The target, a STAS/SEC14 domain-containing protein from Bacteroidota: MDRYKILWKNEHIGRLTKIIPDMSYLEGTWEPNSTDLAQKFTDLISNFDTKSVMLNPIKGIRAILEDQNSYQTHISVISLGVNNELLVKKIIEESAIEWLLKNVPEE

The starting binder, an antibody Fv: VH: QVQLQQSDAELVKPGASVKISCKASGYSLNPYPIHWAKQKPEQGLEWIGYIITLIGITKYNEKFKGKATLTADKSSSTAYMQLNSLTSEDSAVYFCKRARANHWGQGTTLTVSS VL: DIQMTQSPASLSVSVGETVTITCRASENDAFRLAWYQQKQGKSPQLLVYAASNLFDGVPSRFSGSGSGTQYSLKINSLQSEDFGSYYCQHSSDDYSTFGGGTRLEIK

A model of the two together, with the target as the first chain:
Amino acid sequence: MDRYKILWKNEHIGRLTKIIPDMSYLEGTWEPNSTDLAQKFTDLISNFDTKSVMLNPIKGIRAILEDQNSYQTHISVISLGVNNELLVKKIIEESAIEWLLKNVPEE
Amino acid sequence: QVQLQQSDAELVKPGASVKISCKASGYSLNPYPIHWAKQKPEQGLEWIGYIITLIGITKYNEKFKGKATLTADKSSSTAYMQLNSLTSEDSAVYFCKRARANHWGQGTTLTVSS
Amino acid sequence: DIQMTQSPASLSVSVGETVTITCRASENDAFRLAWYQQKQGKSPQLLVYAASNLFDGVPSRFSGSGSGTQYSLKINSLQSEDFGSYYCQHSSDDYSTFGGGTRLEIK
């Protein structure tokens, strides 16, 4: 069974297991690491407005999903439900990625 | 466990409309997409479309635009599919489902007959 | 637009045999490919997601594989409860399509 790593702030903070994809959405069981950063992420995703994020995912809590072959997918967290059921949305639209690049301040 | 209960079989006349329901029990339909599919006897499955009940966003198979209308009632955790201008080609079993495999509804048989 | 070609359309086999069902997709995306079983008069049930991941509770005699545009569902040592219809499904963000189905019958 495949397991996916979740990376946040360039660190591995936990895994998604039992992943069930549905179009651009993914559902899985959230298994956080025991680090302080993983706990901070878990607290953050437990307490936000799901409706706002579904309407504008690129402004939500974003992370990287990494598979066994190190392929990375940009995701936005949609909800954390009962029994640690995590719902995320893949951010694969080219226009969404272009918006992010245009709105990052240049140094 | 299973949580999608569909409305009962319908026998209707050509030209009528019908509204099939899909109710979640024990769980909210938000934020999950609810998909609908059509299966004629001894034939395969056709995807109709989905609705995301929390925000009302829908996507349709182009073949079913104008035939099917997907709606939802958040307060009752119920998704609906209305089928308009019914003909005998609409006679089929219709399923709703969530992403998880064991979250298919039991199916609703529609018979369009004179 | 996803085109799905599933074969064979039907197959007569005996209990204990090994069966392979194939599905050709017009897009190279194993992540979005699933396999379902449907027994007569019942709703479809998920067997395999993301081309090769076995859904919880599915017997290990089932397996999915494939890469590129070719995918297979294999049933080792067929059991009497395995007879019925099988479907592949590909789902993109905007569209979903099922293969034409394979009816698996007792020889």

The site centered on the target's strands and loops from Lys18 to Glu27, flanked by Glu85, Leu87 and a helical patch at Thr50, Lys51, Met54 and Leu55. VH reached across the helix and the acidic residues, while VL lay along Ile19, Ile20 and Pro21. Both chains met Met23.

Binder residues here carry a VH or VL prefix and are numbered sequentially along each chain; unprefixed residues belong to the target. Every structure and outcome below was computed, and none was measured in a lab.

The first variant combined VH Gly56 to Asp with VL Tyr95 to Ser. The glycine, in CDR-H2, had no stable target contact, and the tyrosine, in CDR-L3, only grazed Met23. The pair was predicted to make a tighter binder, so this became the parent, the design on which further replacements were made. Neither new residue gained a contact, but VH Arg100 formed a hydrogen bond to Thr29, and VL Arg32 to the Met23 backbone. The benefit may have been indirect, and could not be assigned to either replacement.

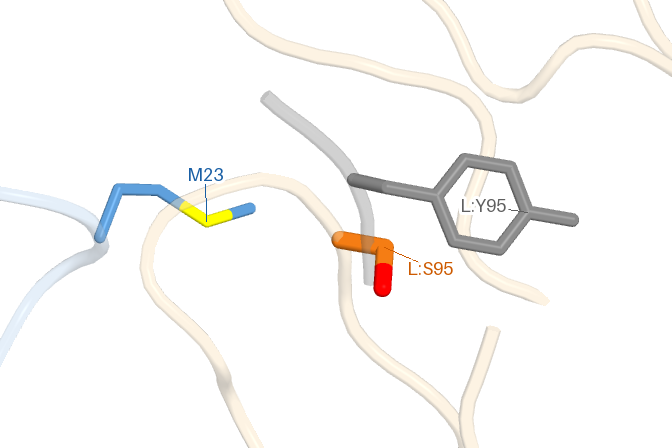
VL Tyr95 to Ser beside Met23, with the old side chain gray, the new one orange and the target blue. Dashes in these pictures mark polar contacts in a single prediction; the text follows the consensus of the predictions, so the two can differ.

Next came VL Arg32 to Ser with VL Tyr49 to Asp. The CDR-L1 arginine had touched Pro21 and bonded to the Met23 backbone, close to the like-charged Lys90. The framework tyrosine had hydrogen-bonded to Asp2 and lain along Lys18, Ile19 and Ile20. Together the replacements severely compromised predicted affinity, and the parent stayed. The variant could not be placed reliably on the target. Short side chains plausibly left this surface uncovered, and the aspartate may have repelled Asp2.

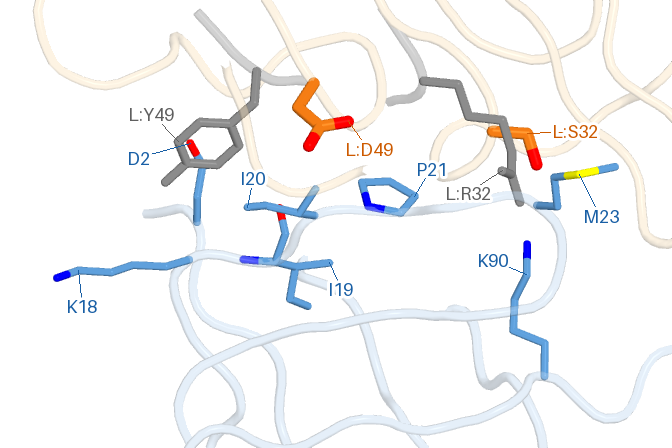
VL Arg32 to Ser and VL Tyr49 to Asp, with Asp2, Lys18 through Pro21, Met23 and Lys90.

Another variant paired VH Tyr32 to His with VL Tyr49 to Phe. The former tyrosine, in CDR-H1, had touched Glu27 and hydrogen-bonded to Glu85, while the latter had bonded to Asp2. The model estimated that binding diminished. The histidine bonded to Glu27 instead, and the phenylalanine settled against Tyr4, Ile19 and Pro21. Losing either hydroxyl could have mattered, since both had acidic partners.

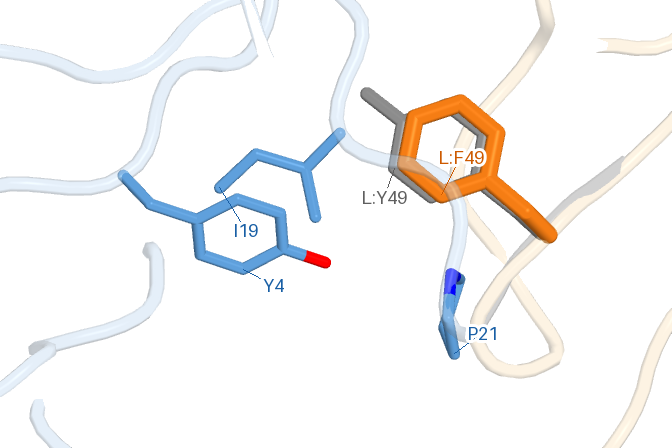
VL Tyr49 to Phe near Tyr4, Ile19 and Pro21, with the old binder overlaid on the new pose.

VL Phe55 to Ala removed a CDR-L2 ring that only brushed Ile20. With this replacement, modelled binding weakened. The alanine made no lasting contact, and both the neighboring VL Asp56 salt bridge to Lys18 and the VL Arg32 bond to Met23 disappeared. The ring may have helped position the residues around it.

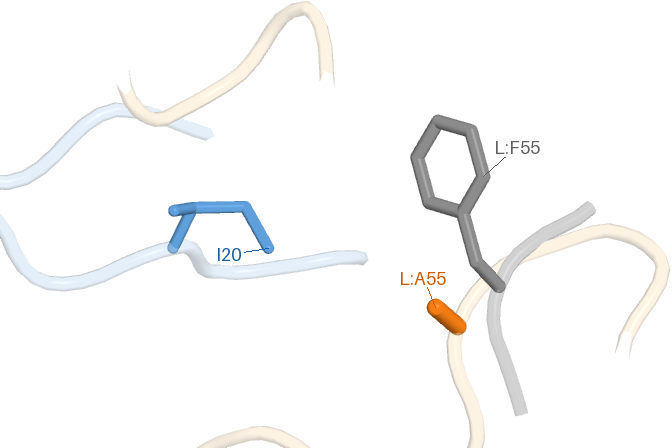
VL Phe55 to Ala beside Ile20.

VH Leu54 to Ile changed a CDR-H2 residue resting against Thr50 and Lys51 on the helix. The predicted binding outlook was negative. Isoleucine kept Lys51 but lost Thr50. It is the same size as leucine but branches nearer the backbone, which probably suited this surface less well.

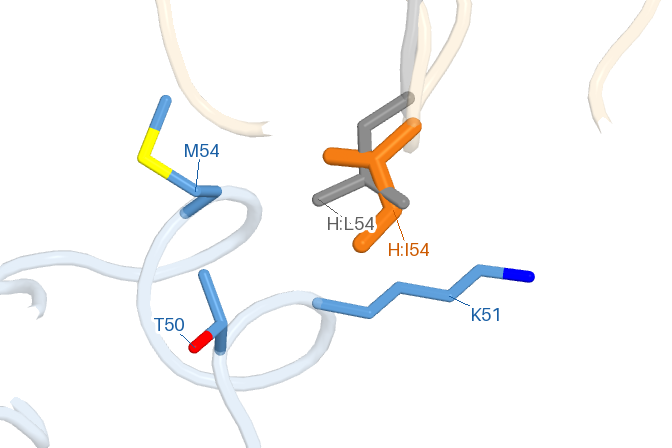
VH Leu54 to Ile with Thr50, Lys51 and Met54.

VL Ser92 to Ile enlarged a CDR-L3 residue at the very edge of Met23. As modelled, it appeared to impair binding severely. No dependable pose emerged, so contacts could not explain the drop, though a bulky, branched side chain may have crowded the loop.

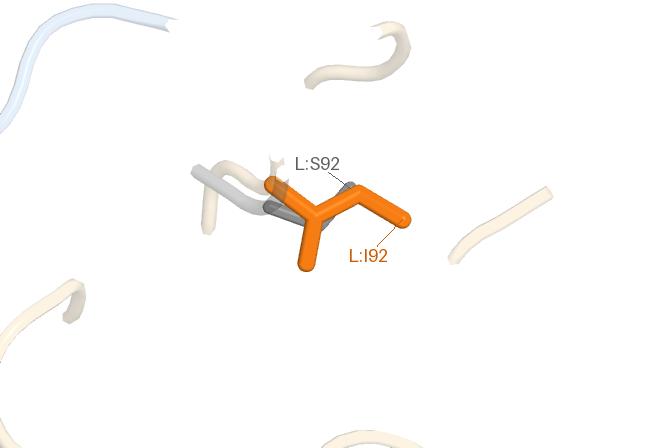
VL Ser92 to Ile, with no target residue close enough to draw.

VL Phe31 to Arg replaced a CDR-L1 ring nestled among Tyr4, Ile19, Pro21 and Leu26. The prediction was a looser binder than the parent. Arginine found no steady partner, and the VL Asp56 salt bridge to Lys18 was lost. A flexible, charged side chain was presumably a poor match for this largely hydrophobic patch.

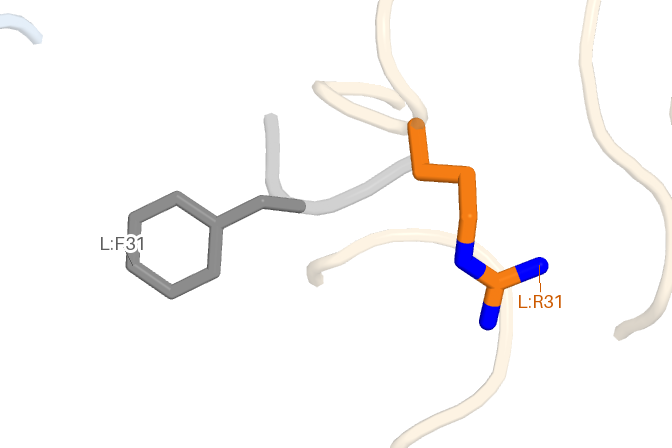
VL Phe31 to Arg, with the old binder overlaid on the new pose and no target residue near enough to show.

VH Ile57 to Glu put a charge at a CDR-H2 position that had no consistent contact with the target. It boosted predicted affinity, and this variant became the parent. The glutamate just reached Tyr25, while VH Pro31 gained contact with Ser79. A polar residue may have been more comfortable at the interface rim, but these small changes did not clearly explain the gain.

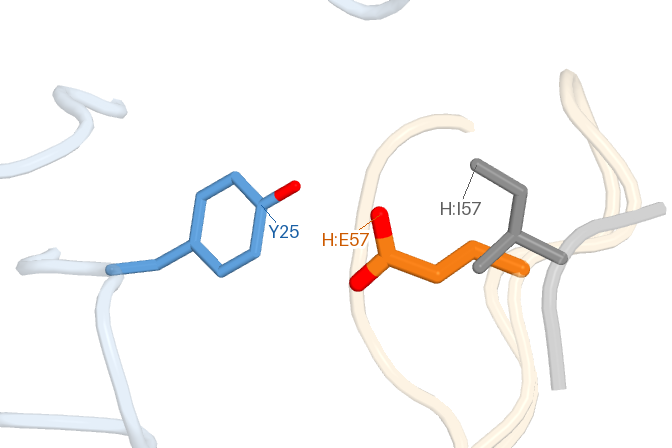
VH Ile57 to Glu beside Tyr25.

VH Tyr50 to Arg exchanged a CDR-H2 ring that leaned on Met23. By the model's estimate, binding declined. Arginine still touched Met23, and VH Leu54 even gained Met54, so lost contacts were no explanation. Methionine often sits favorably against aromatic rings, and a charged group may have been a poorer neighbor.

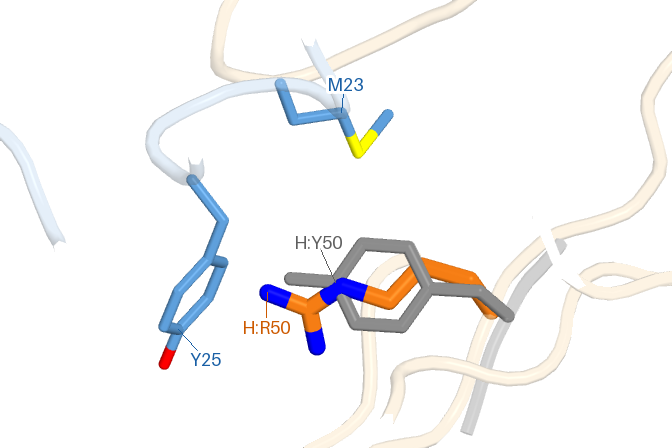
VH Tyr50 to Arg with Met23 and Tyr25.

VH Arg100 to Tyr came with VL Tyr49 to Gln. The CDR-H3 arginine had touched Ile20, Glu27 and Gly28, hydrogen-bonded to Thr29 and the Lys18 backbone, and formed a salt bridge with Glu85. VL Tyr49 had bonded to Asp2 and covered Lys18 through Ile20. With both replaced, computed binding weakened sharply. The new tyrosine lay against Ile20, Asp22, Leu26, Glu27 and Leu87 without the arginine's polar bonds, while glutamine touched Ile20 and bonded to the Ile19 backbone. Either a rigid ring in CDR-H3 or thinner coverage by VL could have been responsible.

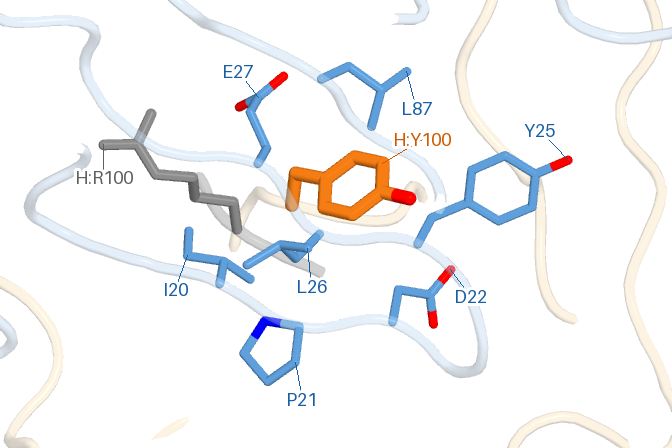
VH Arg100 to Tyr among Ile20, Pro21, Asp22, Tyr25, Leu26, Glu27 and Leu87.

In CDR-H1, VH Pro31 to Val was combined with VH Pro33 to Phe. The first proline had contacted Thr50, Met54, Ser79 and Leu87, and the second Asp22. The computed outlook for binding was unfavorable. Phenylalanine added Tyr25 and Leu87, but valine lost Thr50 and Ser79, and VH Tyr32 between them lost Glu27. Removing both prolines may have altered the loop's shape.

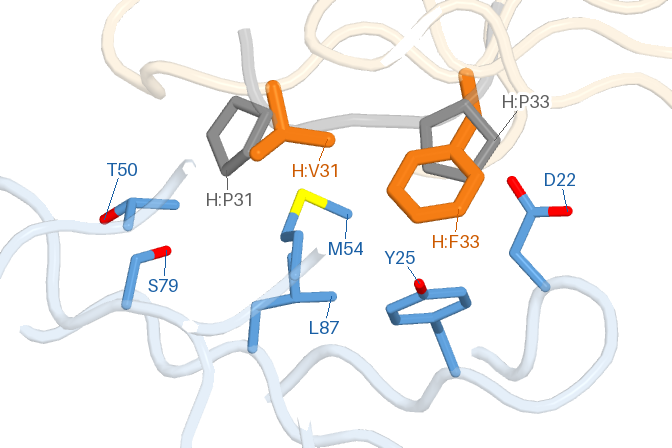
VH Pro31 to Val and VH Pro33 to Phe, with Asp22, Tyr25, Thr50, Met54, Ser79 and Leu87.

VH Tyr50 to Val and, in CDR-H3, VH Ala99 to Pro changed residues touching Met23 and Asp22, respectively. In the model, the pair appeared to impair binding greatly. Valine scarcely reached Met23, and although proline kept Asp22, the whole pose shifted. VL gained contacts with Lys90 and Pro21 as VH Pro31 left Thr50, Met54 and Ser79. The missing ring, a constrained CDR-H3 backbone or both might have caused the move.

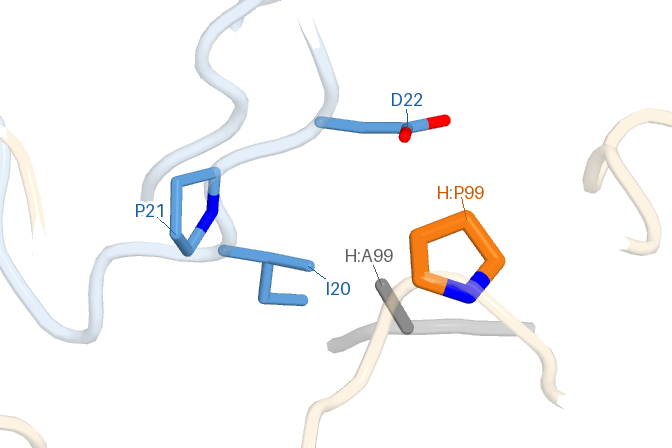
VH Ala99 to Pro near Ile20, Pro21 and Asp22.

VH Pro33 to Leu changed only the CDR-H1 proline that sat against Asp22. It was predicted to give a tighter binder and was carried forward as the parent. Leucine kept Asp22 and extended to Met23 and Tyr25, while VL Arg32 picked up Pro21. The longer nonpolar side chain probably filled available space. Phenylalanine had also reached Tyr25, but its bulk or the accompanying loss of VH Pro31 may have outweighed that.

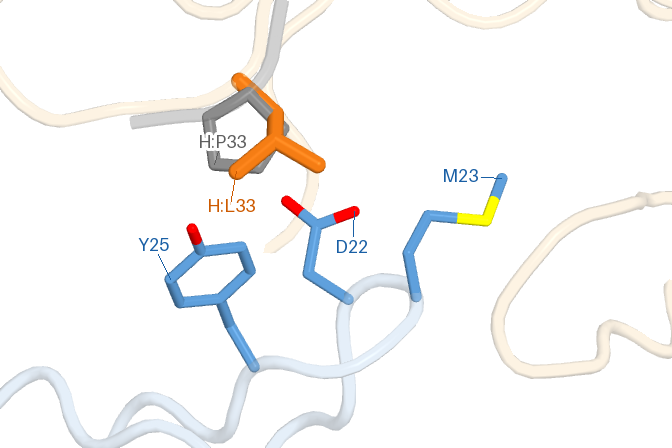
VH Pro33 to Leu with Asp22, Met23 and Tyr25.

VH Leu29 to Ile was then paired with VL Asp94 to Tyr. The CDR-H1 leucine had no regular target contact, and the CDR-L3 aspartate only skimmed Met23. With these replacements, predicted binding weakened. Neither new residue engaged the target further, yet VH Pro31 lost Thr50, Met54 and Leu87. The nearby isoleucine may have reshaped CDR-H1, though the tyrosine could not be ruled out.

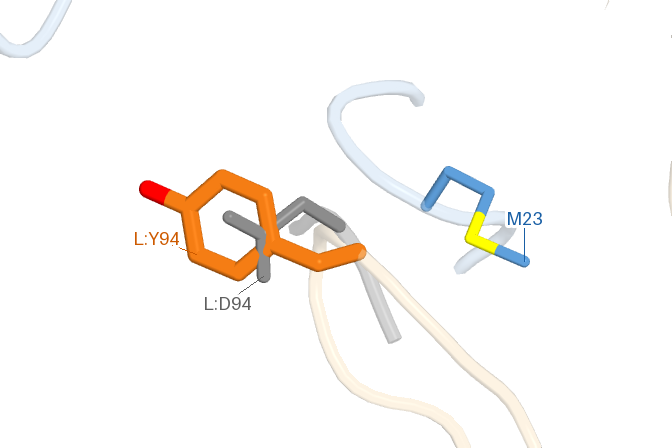
VL Asp94 to Tyr beside Met23.

VH Pro31 to Ile and VH Leu33 to Arg replaced the proline touching Thr50, Met54, Ser79 and Leu87 and the leucine spanning Asp22, Met23 and Tyr25. The predicted outlook was strongly negative. Arginine formed salt bridges with Asp22 and Glu27, but isoleucine retained only Met54, and Glu85 lost its bonds to VH Tyr32 and VH Arg98. The new charge pairs apparently could not make up for the disruption around them.

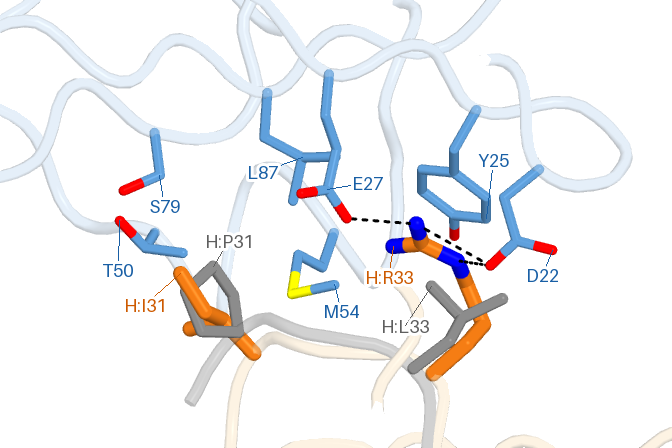
VH Pro31 to Ile and VH Leu33 to Arg, with Asp22, Tyr25, Glu27, Thr50, Met54, Ser79 and Leu87.

VH Arg100 to Ser shortened the CDR-H3 residue that reached Lys18, Ile20, Glu27 through Thr29, and Glu85. As modelled, it left binding about the same, and the parent was kept. Serine still touched Ile20 and Glu27 and hydrogen-bonded to the latter, perhaps offsetting the lost bonds. This suggested that the earlier drop with tyrosine here owed more to the added ring or the accompanying VL replacement than to the missing arginine.

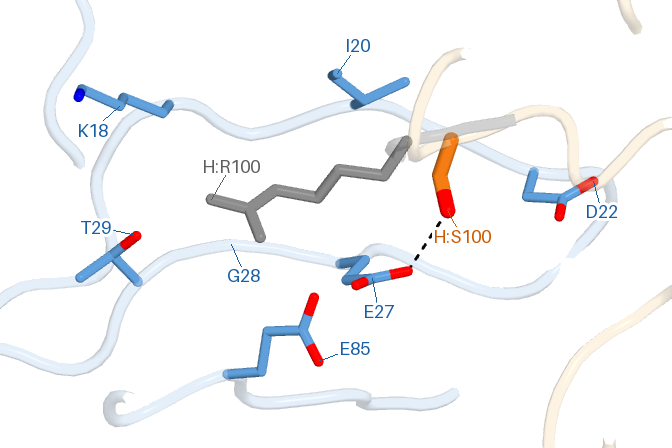
VH Arg100 to Ser with Lys18, Ile20, Asp22, Glu27, Gly28, Thr29 and Glu85.

The best design overall carried VH Pro33 to Leu, VH Gly56 to Asp, VH Ile57 to Glu and VL Tyr95 to Ser. It was predicted to bind far better than the starting antibody, with a confidently modelled interface.

Its sequence: VH: QVQLQQSDAELVKPGASVKISCKASGYSLNPYLIHWAKQKPEQGLEWIGYIITLIDETKYNEKFKGKATLTADKSSSTAYMQLNSLTSEDSAVYFCKRARANHWGQGTTLTVSS VL: DIQMTQSPASLSVSVGETVTITCRASENDAFRLAWYQQKQGKSPQLLVYAASNLFDGVPSRFSGSGSGTQYSLKINSLQSEDFGSYYCQHSSDDSSTFGGGTRLEIK

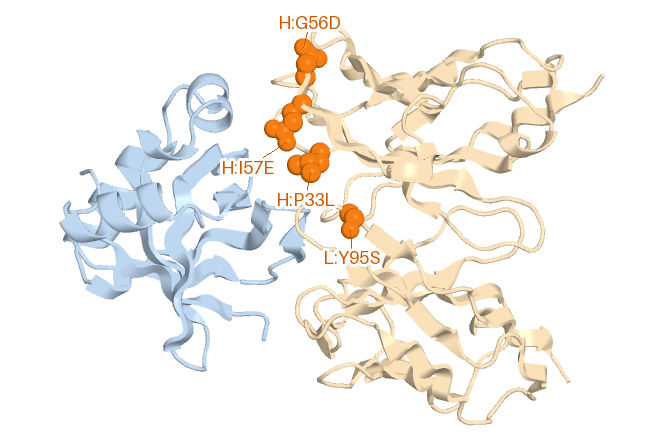
The whole final complex, with the target pale blue, the binder pale orange and the side chains that differ from the start as orange spheres.

For this target, the predictions favored well-fitted nonpolar side chains. Around Met23, that meant leucine at VH 33 and tyrosine at VH 50. At the helix it meant leucine at VH 54 and probably proline at VH 31, although that proline was never replaced alone. Along Ile19 to Pro21, they favored the rings of VL Phe31 and VL Phe55, and probably VL Tyr49, which was likewise changed only in pairs.

The best model met the acidic Asp22, Glu27 and Glu85 with VH Tyr32, VH His35, VH Arg98 and VH Arg100, though serine served about as well at VH 100. At the rim, the predictions favored glutamate at VH 57, a small serine at VL 92, and the combination of VH Asp56 with VL Ser95. They argued against trading interface rings for arginine, adding branched bulk at VL 92, and gaining salt bridges at the expense of the fit of CDR-H1.